# Designing a minibinder against a VapC family toxin

The target is a VapC family toxin of a type II toxin-antitoxin system from Roseobacteraceae.

Target sequence: MKPVVLDTNALAMVLTDDRRLPDEIRTTISNAPRTSISAISFYEIGQKVRLGKWDAMAKFAPDLVEIVVADGFDLISLSPDQAVRASLLEWSHRDPFDRMIAAVAIGENAHLASSDAAFDELKDVTRVWA

Starting binder sequence: QKMKLSYIIPILRRFLSFGKANGGKLFSKRSEKRKEAFKKLYKAFEELYKKEKEDLSEEDKKTIEESKKIVENN

Co-folded model of the target and the binder:
Amino acid sequence: MKPVVLDTNALAMVLTDDRRLPDEIRTTISNAPRTSISAISFYEIGQKVRLGKWDAMAKFAPDLVEIVVADGFDLISLSPDQAVRASLLEWSHRDPFDRMIAAVAIGENAHLASSDAAFDELKDVTRVWA
Amino acid sequence: QKMKLSYIIPILRRFLSFGKANGGKLFSKRSEKRKEAFKKLYKAFEELYKKEKEDLSEEDKKTIEESKKIVENN
């Protein structure tokens, strides 16, 4: 079984107990040898909370790193090489957060847990969602 | 940074909820890090509760009782 990286929205669904998080993904998180969160997701959450664009996550933002570690996730940095790779992906999707998260998942040889079918355009990414 | 009781109990509840979705199994043999995280979290609860001695809601008491049994049974 491959390790799993969650995208930012999937992490948010975990933390908020969102019904949209499929039971199959809950099972995957429980059984995967490693489940990880990219540093990019922390920035994305903090930024959107600061801008008033993600009120549901506001209560988590001040202690987000500690909460995510306590939930049993590993934390993954973004290397300079991954940042360059993310920027150069042959992908029409412009969102820099998604591009960097994809590069991290590729570098970890991990499945990406994401509800966003846009990732299916990337040959080197294996997206999982119910 | 210091964990607060207000964070610890909901996280314990989340572990329990995920176990229910996984056929009652909170951990697999391959997910030792999740087991260690759960045990550390429960220990942090005990240490903070001993110092702060706050009243727990009935739902929080259930979460703690279930978590205690899991830690004891491994």

All structures here are modelled, so every effect on binding is a prediction rather than a measurement.

## 1. M3K/R14H/A21Q

Under M3K/R14H/A21Q, the interface is predicted to become much weaker. In the starting design, our first template, binder R14 forms a salt bridge with target D71 and a hydrogen bond to the target L15 backbone. Binder M3 and A21 rest against target E66 and R26, respectively. The variant has no reliable pose. Histidine, shorter and mostly neutral, probably cannot replace arginine, though any of these substitutions could contribute.

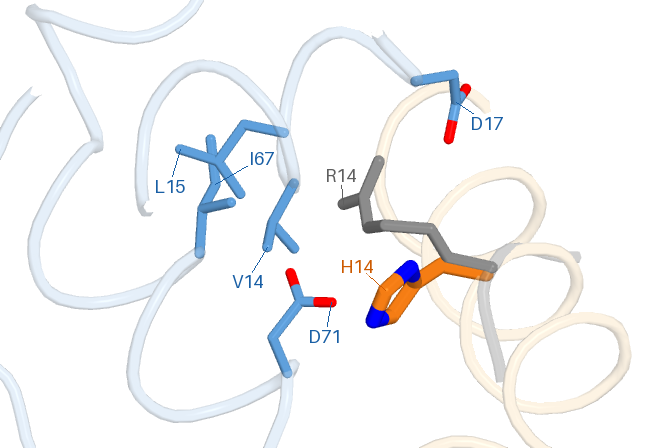
Binder R14H is overlaid on the template pose, with the old side chain gray, the new one orange, and target residues including L15 and D71 blue. Here and below, any dashes link polar atoms that lie close in one sampled model; only those that persist from model to model count as bonds in the text.

## 2. Q1L/I11R

With Q1L/I11R, the modelled association deteriorates sharply. Binder Q1 only grazes the target, whereas I11, in helix 1, lies against target I67, A70 and D71. No dependable pose emerges. A long, charged side chain may fit poorly on this partly nonpolar patch, despite the nearby aspartate.

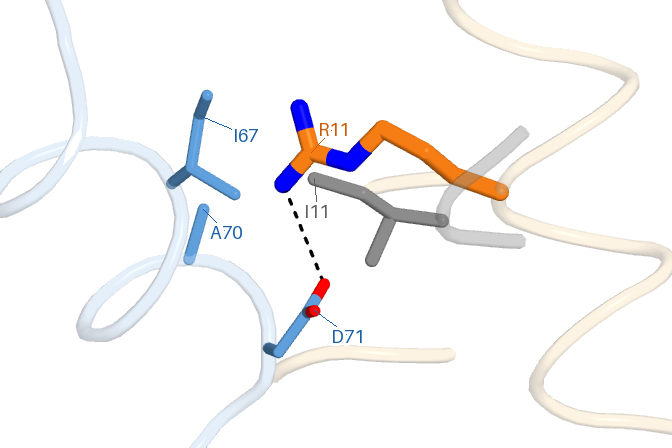
Binder I11R is shown with target I67, A70 and D71.

## 3. Y7N/S28E

Owing to Y7N/S28E, the complex is expected to weaken. In the template, Y7 in helix 1 hydrogen-bonds to target D63 and touches target I67, while loop residue S28 sits against target N31. The substitutions remove an aromatic ring and add a charge to the loop, but the variant's placement is too uncertain to show which matters.

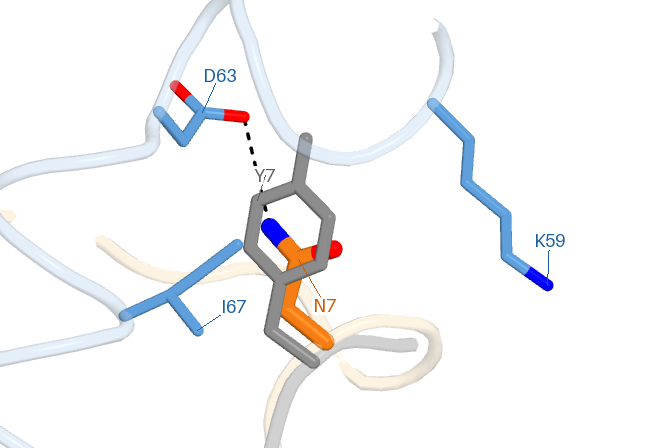
Binder Y7N is shown with target K59, D63 and I67.

## 4. I11K/R14Y

Under I11K/R14Y, the predicted interface becomes far weaker, and the binder finds no convincing pose. Lysine brings charge to the helix 1 position facing target I67 and A70, and tyrosine cannot reproduce the salt bridge from binder R14 to target D71. Either could account for the loss.

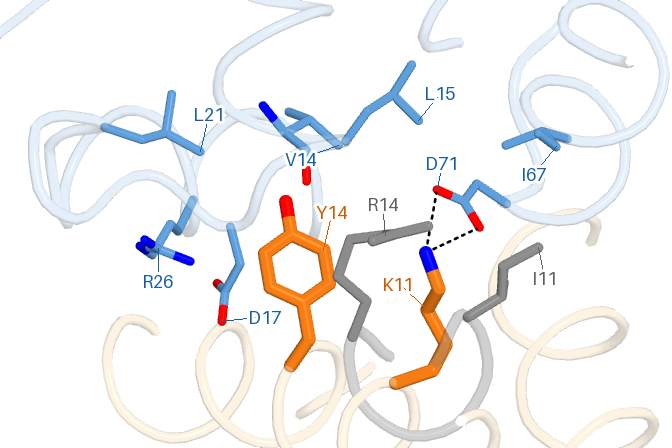
Binder I11K and R14Y appear with target V14, L15, I67 and D71.

## 5. M3R/R14V/A37S

With M3R/R14V/A37S, the computed association deteriorates. Valine at binder position 14 hardly reaches the target, giving up the salt bridge to target D71 and the hydrogen bond to target L15. Binder R3 trades contact with target E66 for a salt bridge to target D63, and position 37 in helix 2 stays peripheral. The new bridge and added hydrogen bonds elsewhere apparently fail to offset the losses.

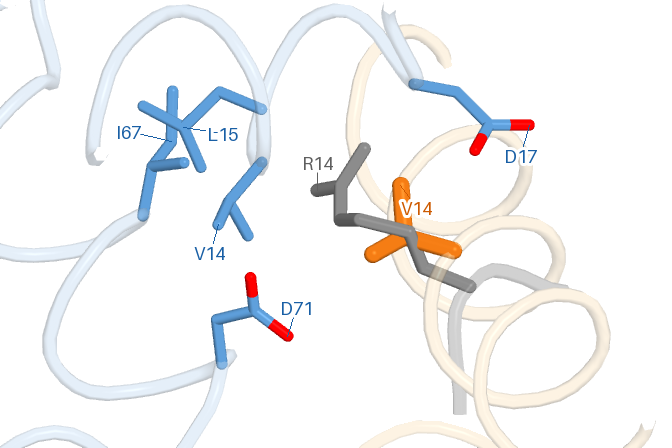
Binder R14V is shown with target V14, L15 and D71.

## 6. S17V/R30I

Owing to S17V/R30I, the modelled complex weakens. Template S17, in helix 1, just brushes target R26, and loop residue R30 leans on target P33. Both become branched and nonpolar, which may suit these sites poorly, but there is no trustworthy pose to confirm it.

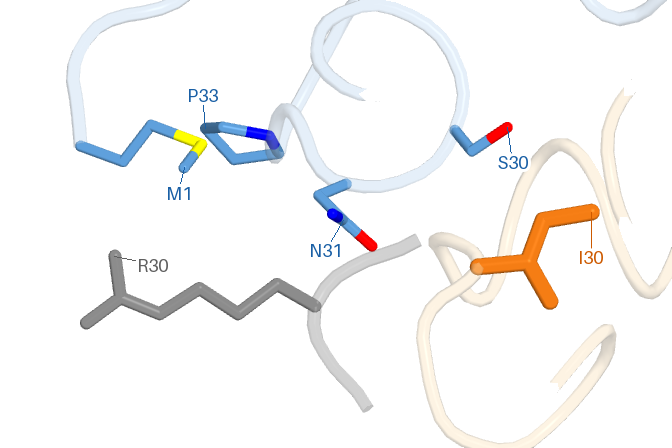
Binder R30I is overlaid on the template pose near target S30, N31 and P33.

## 7. S31N/A44K

Under S31N/A44K, the interface is expected to become much weaker. Binder S31, in the loop, hydrogen-bonds to the backbone of target S30, while binder A44, in helix 2, makes no lasting target contact. The variant cannot be placed reliably, so contacts leave the result unexplained. One possibility is that lysine disturbs the binder's own fold.

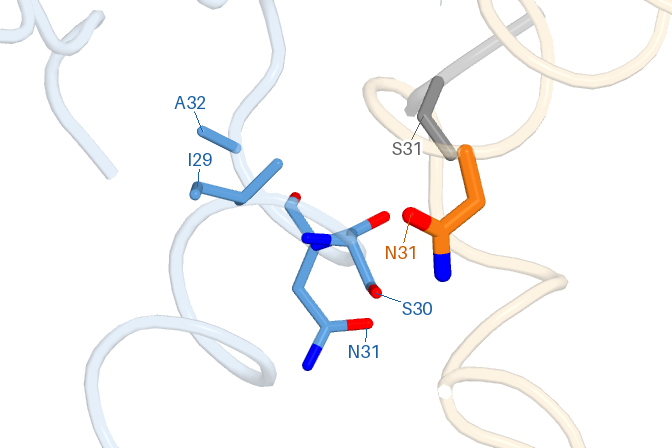
Binder S31N is overlaid on the template pose near target S30, N31 and A32.

## 8. Q1A/I11V/F15Y

With Q1A/I11V/F15Y, the predicted association worsens. In helix 1, binder Y15 retains phenylalanine's contact with target D71 and adds hydrogen bonds to the target backbone at A70, D71 and G72. The smaller binder V11 loses target I67, and position 1 remains marginal. Extra hydrogen bonds do not guarantee a gain, perhaps because polar groups must shed water to form them.

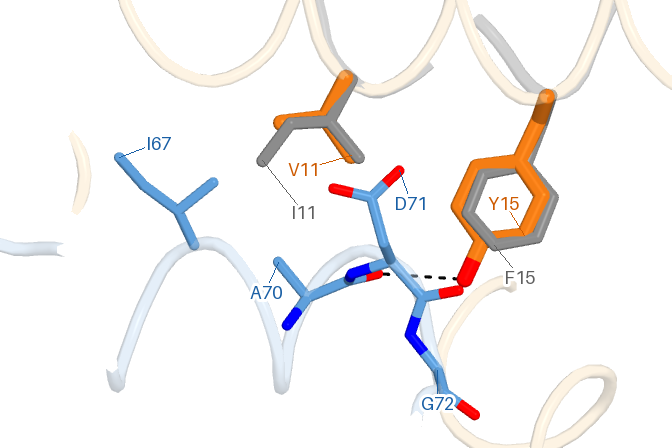
Binder I11V and F15Y appear with target I67, A70, D71 and G72.

## 9. M3L/S31N

Owing to M3L/S31N, the complex is predicted to strengthen, and this variant becomes the template. Binder L3 touches target E66, as methionine did. At binder position 31, the hydrogen bond moves from the backbone of target S30 to that of A32, and asparagine also meets target P33. Binder S28 gains a backbone-to-backbone hydrogen bond with target S30.

A better-seated loop is a plausible explanation, although M3L may contribute. Since variant 7 also contains S31N, suspicion there now falls on A44K.

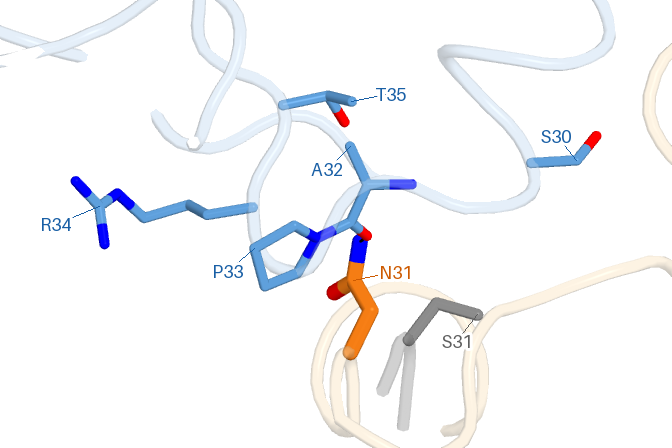
Binder S31N is shown with target S30, A32 and P33.

## 10. R14H/F27H/R30F

Under R14H/F27H/R30F, the computed interface becomes far weaker, with no credible pose. In the template's loop, F27 scarcely meets target S30 and R30 rests on target P33. Losing the salt bridge between binder R14 and target D71 is again a likely cause, though the loop substitutions cannot be excluded.

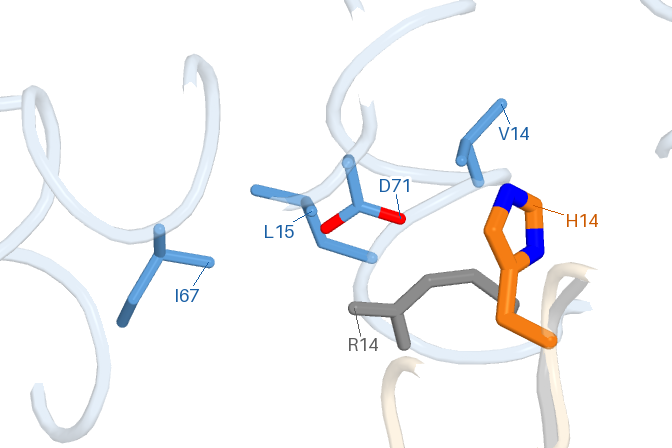
Binder R14H is overlaid on the template pose near target V14, L15 and D71.

## 11. N22Q/F27L/S28R

With N22Q/F27L/S28R, the modelled association deteriorates greatly. The longer binder Q22, in helix 1, keeps a hydrogen bond to target N31 but no longer lies against target T27 and S30. Binder L27 makes no stable contact, and R28 loses serine's contacts with target S30 and N31. Packing against target P33 also disappears, suggesting that the loop loses its close fit.

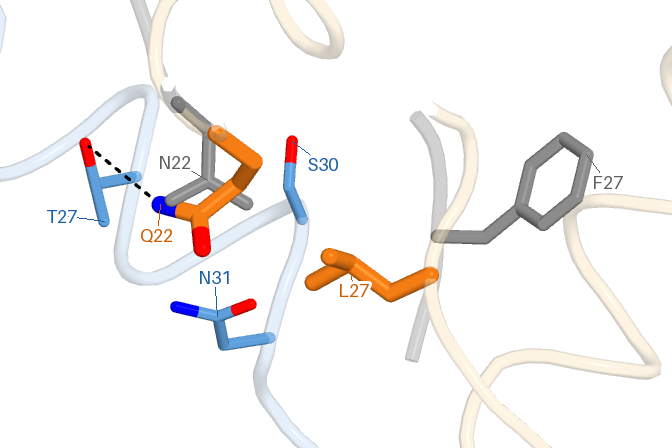
Binder N22Q and F27L appear with target T27, S30 and N31.

## 12. Y7D/L48Q

Owing to Y7D/L48Q, the predicted complex strengthens, and both substitutions enter the template. The contacts do not explain this. Binder D7 gives up tyrosine's hydrogen bond to target D63 and places a like charge near it, while position 48 in helix 2 has no persistent target contact before or after. Binder Y7 appears dispensable, which makes S28E the likelier liability in variant 3.

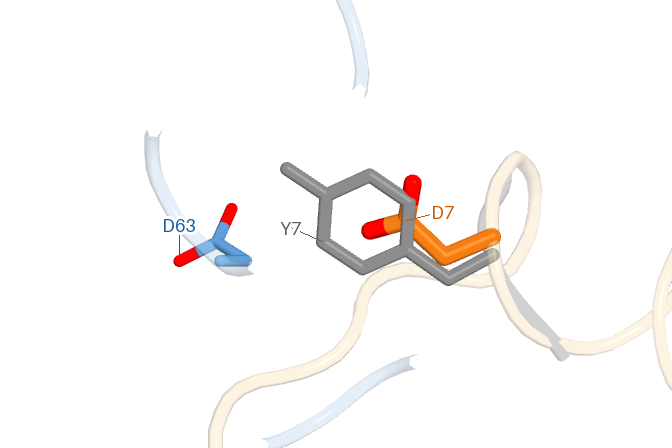
Binder Y7D is shown with target D63.

## 13. I11A/F18L/K33R

Under I11A/F18L/K33R, the interface is predicted to become stronger, and the variant is adopted as the template. Binder A11 largely withdraws from the target, while L18 keeps phenylalanine's contacts with target V14, R26 and I29. In helix 2, binder R33 preserves the salt bridge to target D74 and adds contact with target G72.

Elsewhere, binder S17 gains hydrogen bonds to target D17 and R26, and binder L41 reaches target A70. Binder R14 loses its hydrogen bond to target L15 but keeps its salt bridge. Smaller side chains may let helix 1 settle differently, though no substitution can be credited alone.

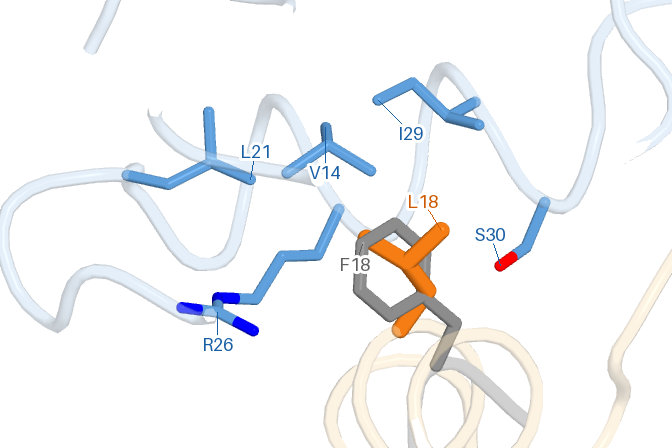
Binder F18L is shown with target V14, R26 and I29.

## 14. Q1Y/G19H/R34V

With Q1Y/G19H/R34V, the association is expected to deteriorate severely, and the pose becomes uncertain. Template R34, in helix 2, hydrogen-bonds to the backbone of target D71, which a valine side chain cannot do. Added bulk at binder Q1, beside target E66, or at binder G19, near target S30, may also interfere.

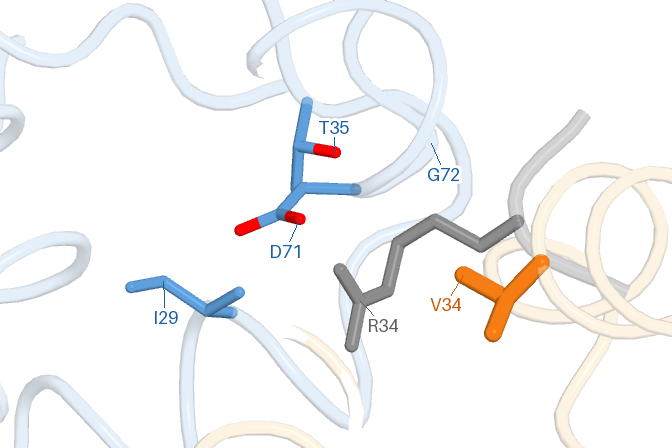
Binder R34V is overlaid on the template pose near target I29, D71 and G72.

## 15. S17K/G19H/A21R

Owing to S17K/G19H/A21R, the computed complex weakens greatly. Template S17 hydrogen-bonds to target D17 and R26, and template A21 fits against target D23 and R26. The variant lacks a dependable pose, but enlarging these small helix 1 residues plausibly causes crowding, and the new positive charges may repel target R26.

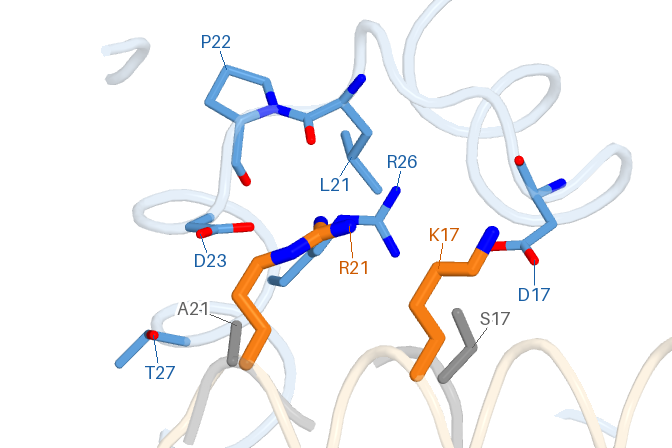
Binder S17K and A21R are overlaid on the template pose near target D17, D23 and R26.

## 16. L18P/K25G/F27Y

Under L18P/K25G/F27Y, the modelled interface becomes much weaker. Binder P18 loses leucine's contacts with target V14, R26 and I29, and loop residue G25 loses lysine's hydrogen bond to target N31. The binder shifts, and its Y27 now lies against target V14 and I29. Proline lacks a backbone amide hydrogen and probably distorts helix 1.

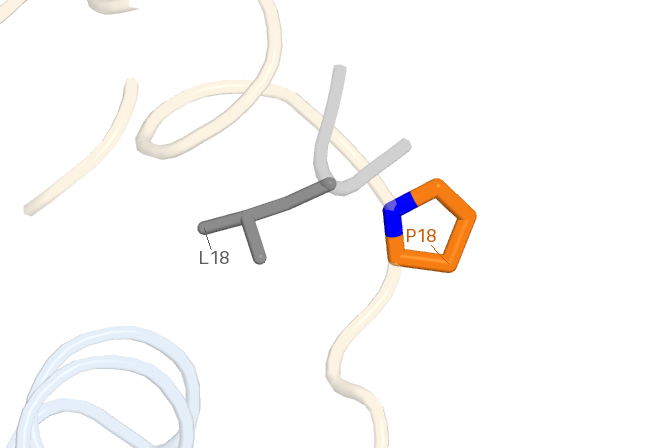
Binder L18P is shown with the template overlaid on the new pose and no target residue near enough to draw.

## 17. N22G/R30S/R34K

With N22G/R30S/R34K, the predicted association deteriorates sharply. Binder position 22 lets go of target T27, S30 and N31, and binder position 30 leaves target P33. Binder K34 hydrogen-bonds to target I29 and T35 instead of D71, so conserving charge need not conserve partners. Binder L18 also loses target V14 and I29, suggesting that the disruption spreads along helix 1.

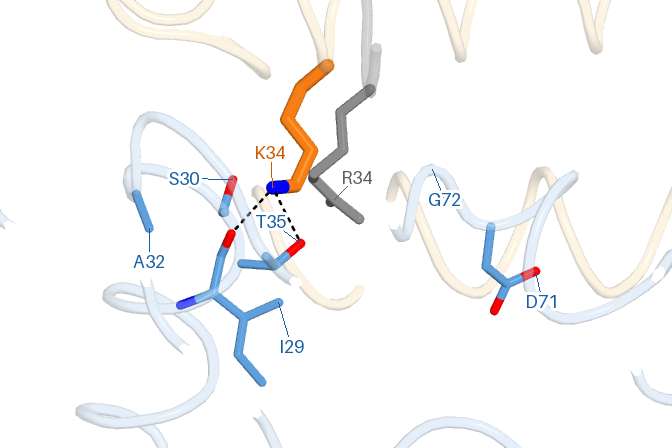
Binder R34K is shown with target I29, T35, D71 and G72.

## The final design and what the target wants

The best design is variant 13, which carries M3L/Y7D/I11A/F18L/S31N/K33R/L48Q. It has a confidently modelled interface and is predicted to bind far better than the starting design.

Final binder sequence: QKLKLSDIIPALRRFLSLGKANGGKLFSKRNERRKEAFKKLYKAFEEQYKKEKEDLSEEDKKTIEESKKIVENN

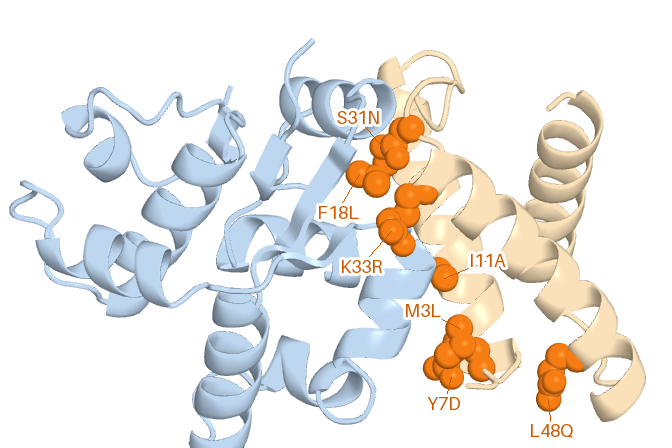
The final complex shows the target in pale blue and the binder in pale orange, with side chains that differ from the start as orange spheres.

Because substitutions always come in groups here, preferences at individual positions are inferences. In binder helix 1, the predictions favor arginine at 14 to pair with target D71, with binder F15 alongside. Position 18 suits a helix-compatible hydrophobic residue, such as leucine, against target V14 and I29. Small residues are favored at binder positions 17, 19 and 21, and alanine suffices at 11.

Along the target stretch from T27 to P33, the predictions favor a close, largely polar fit, supplied by binder N22, K25, S28, R30 and N31. In helix 2, they favor arginine at 33 for a salt bridge to target D74, and at 34 for a hydrogen bond to the target D71 backbone.

The binder changes they disfavor are replacing R14 or R34, putting long cationic side chains at 11, 17, 21 or 44, placing a large charged residue at 28, and introducing proline into helix 1. Above all, they favor keeping the arginine anchors, the hydrophobic contact and the loop engaged together.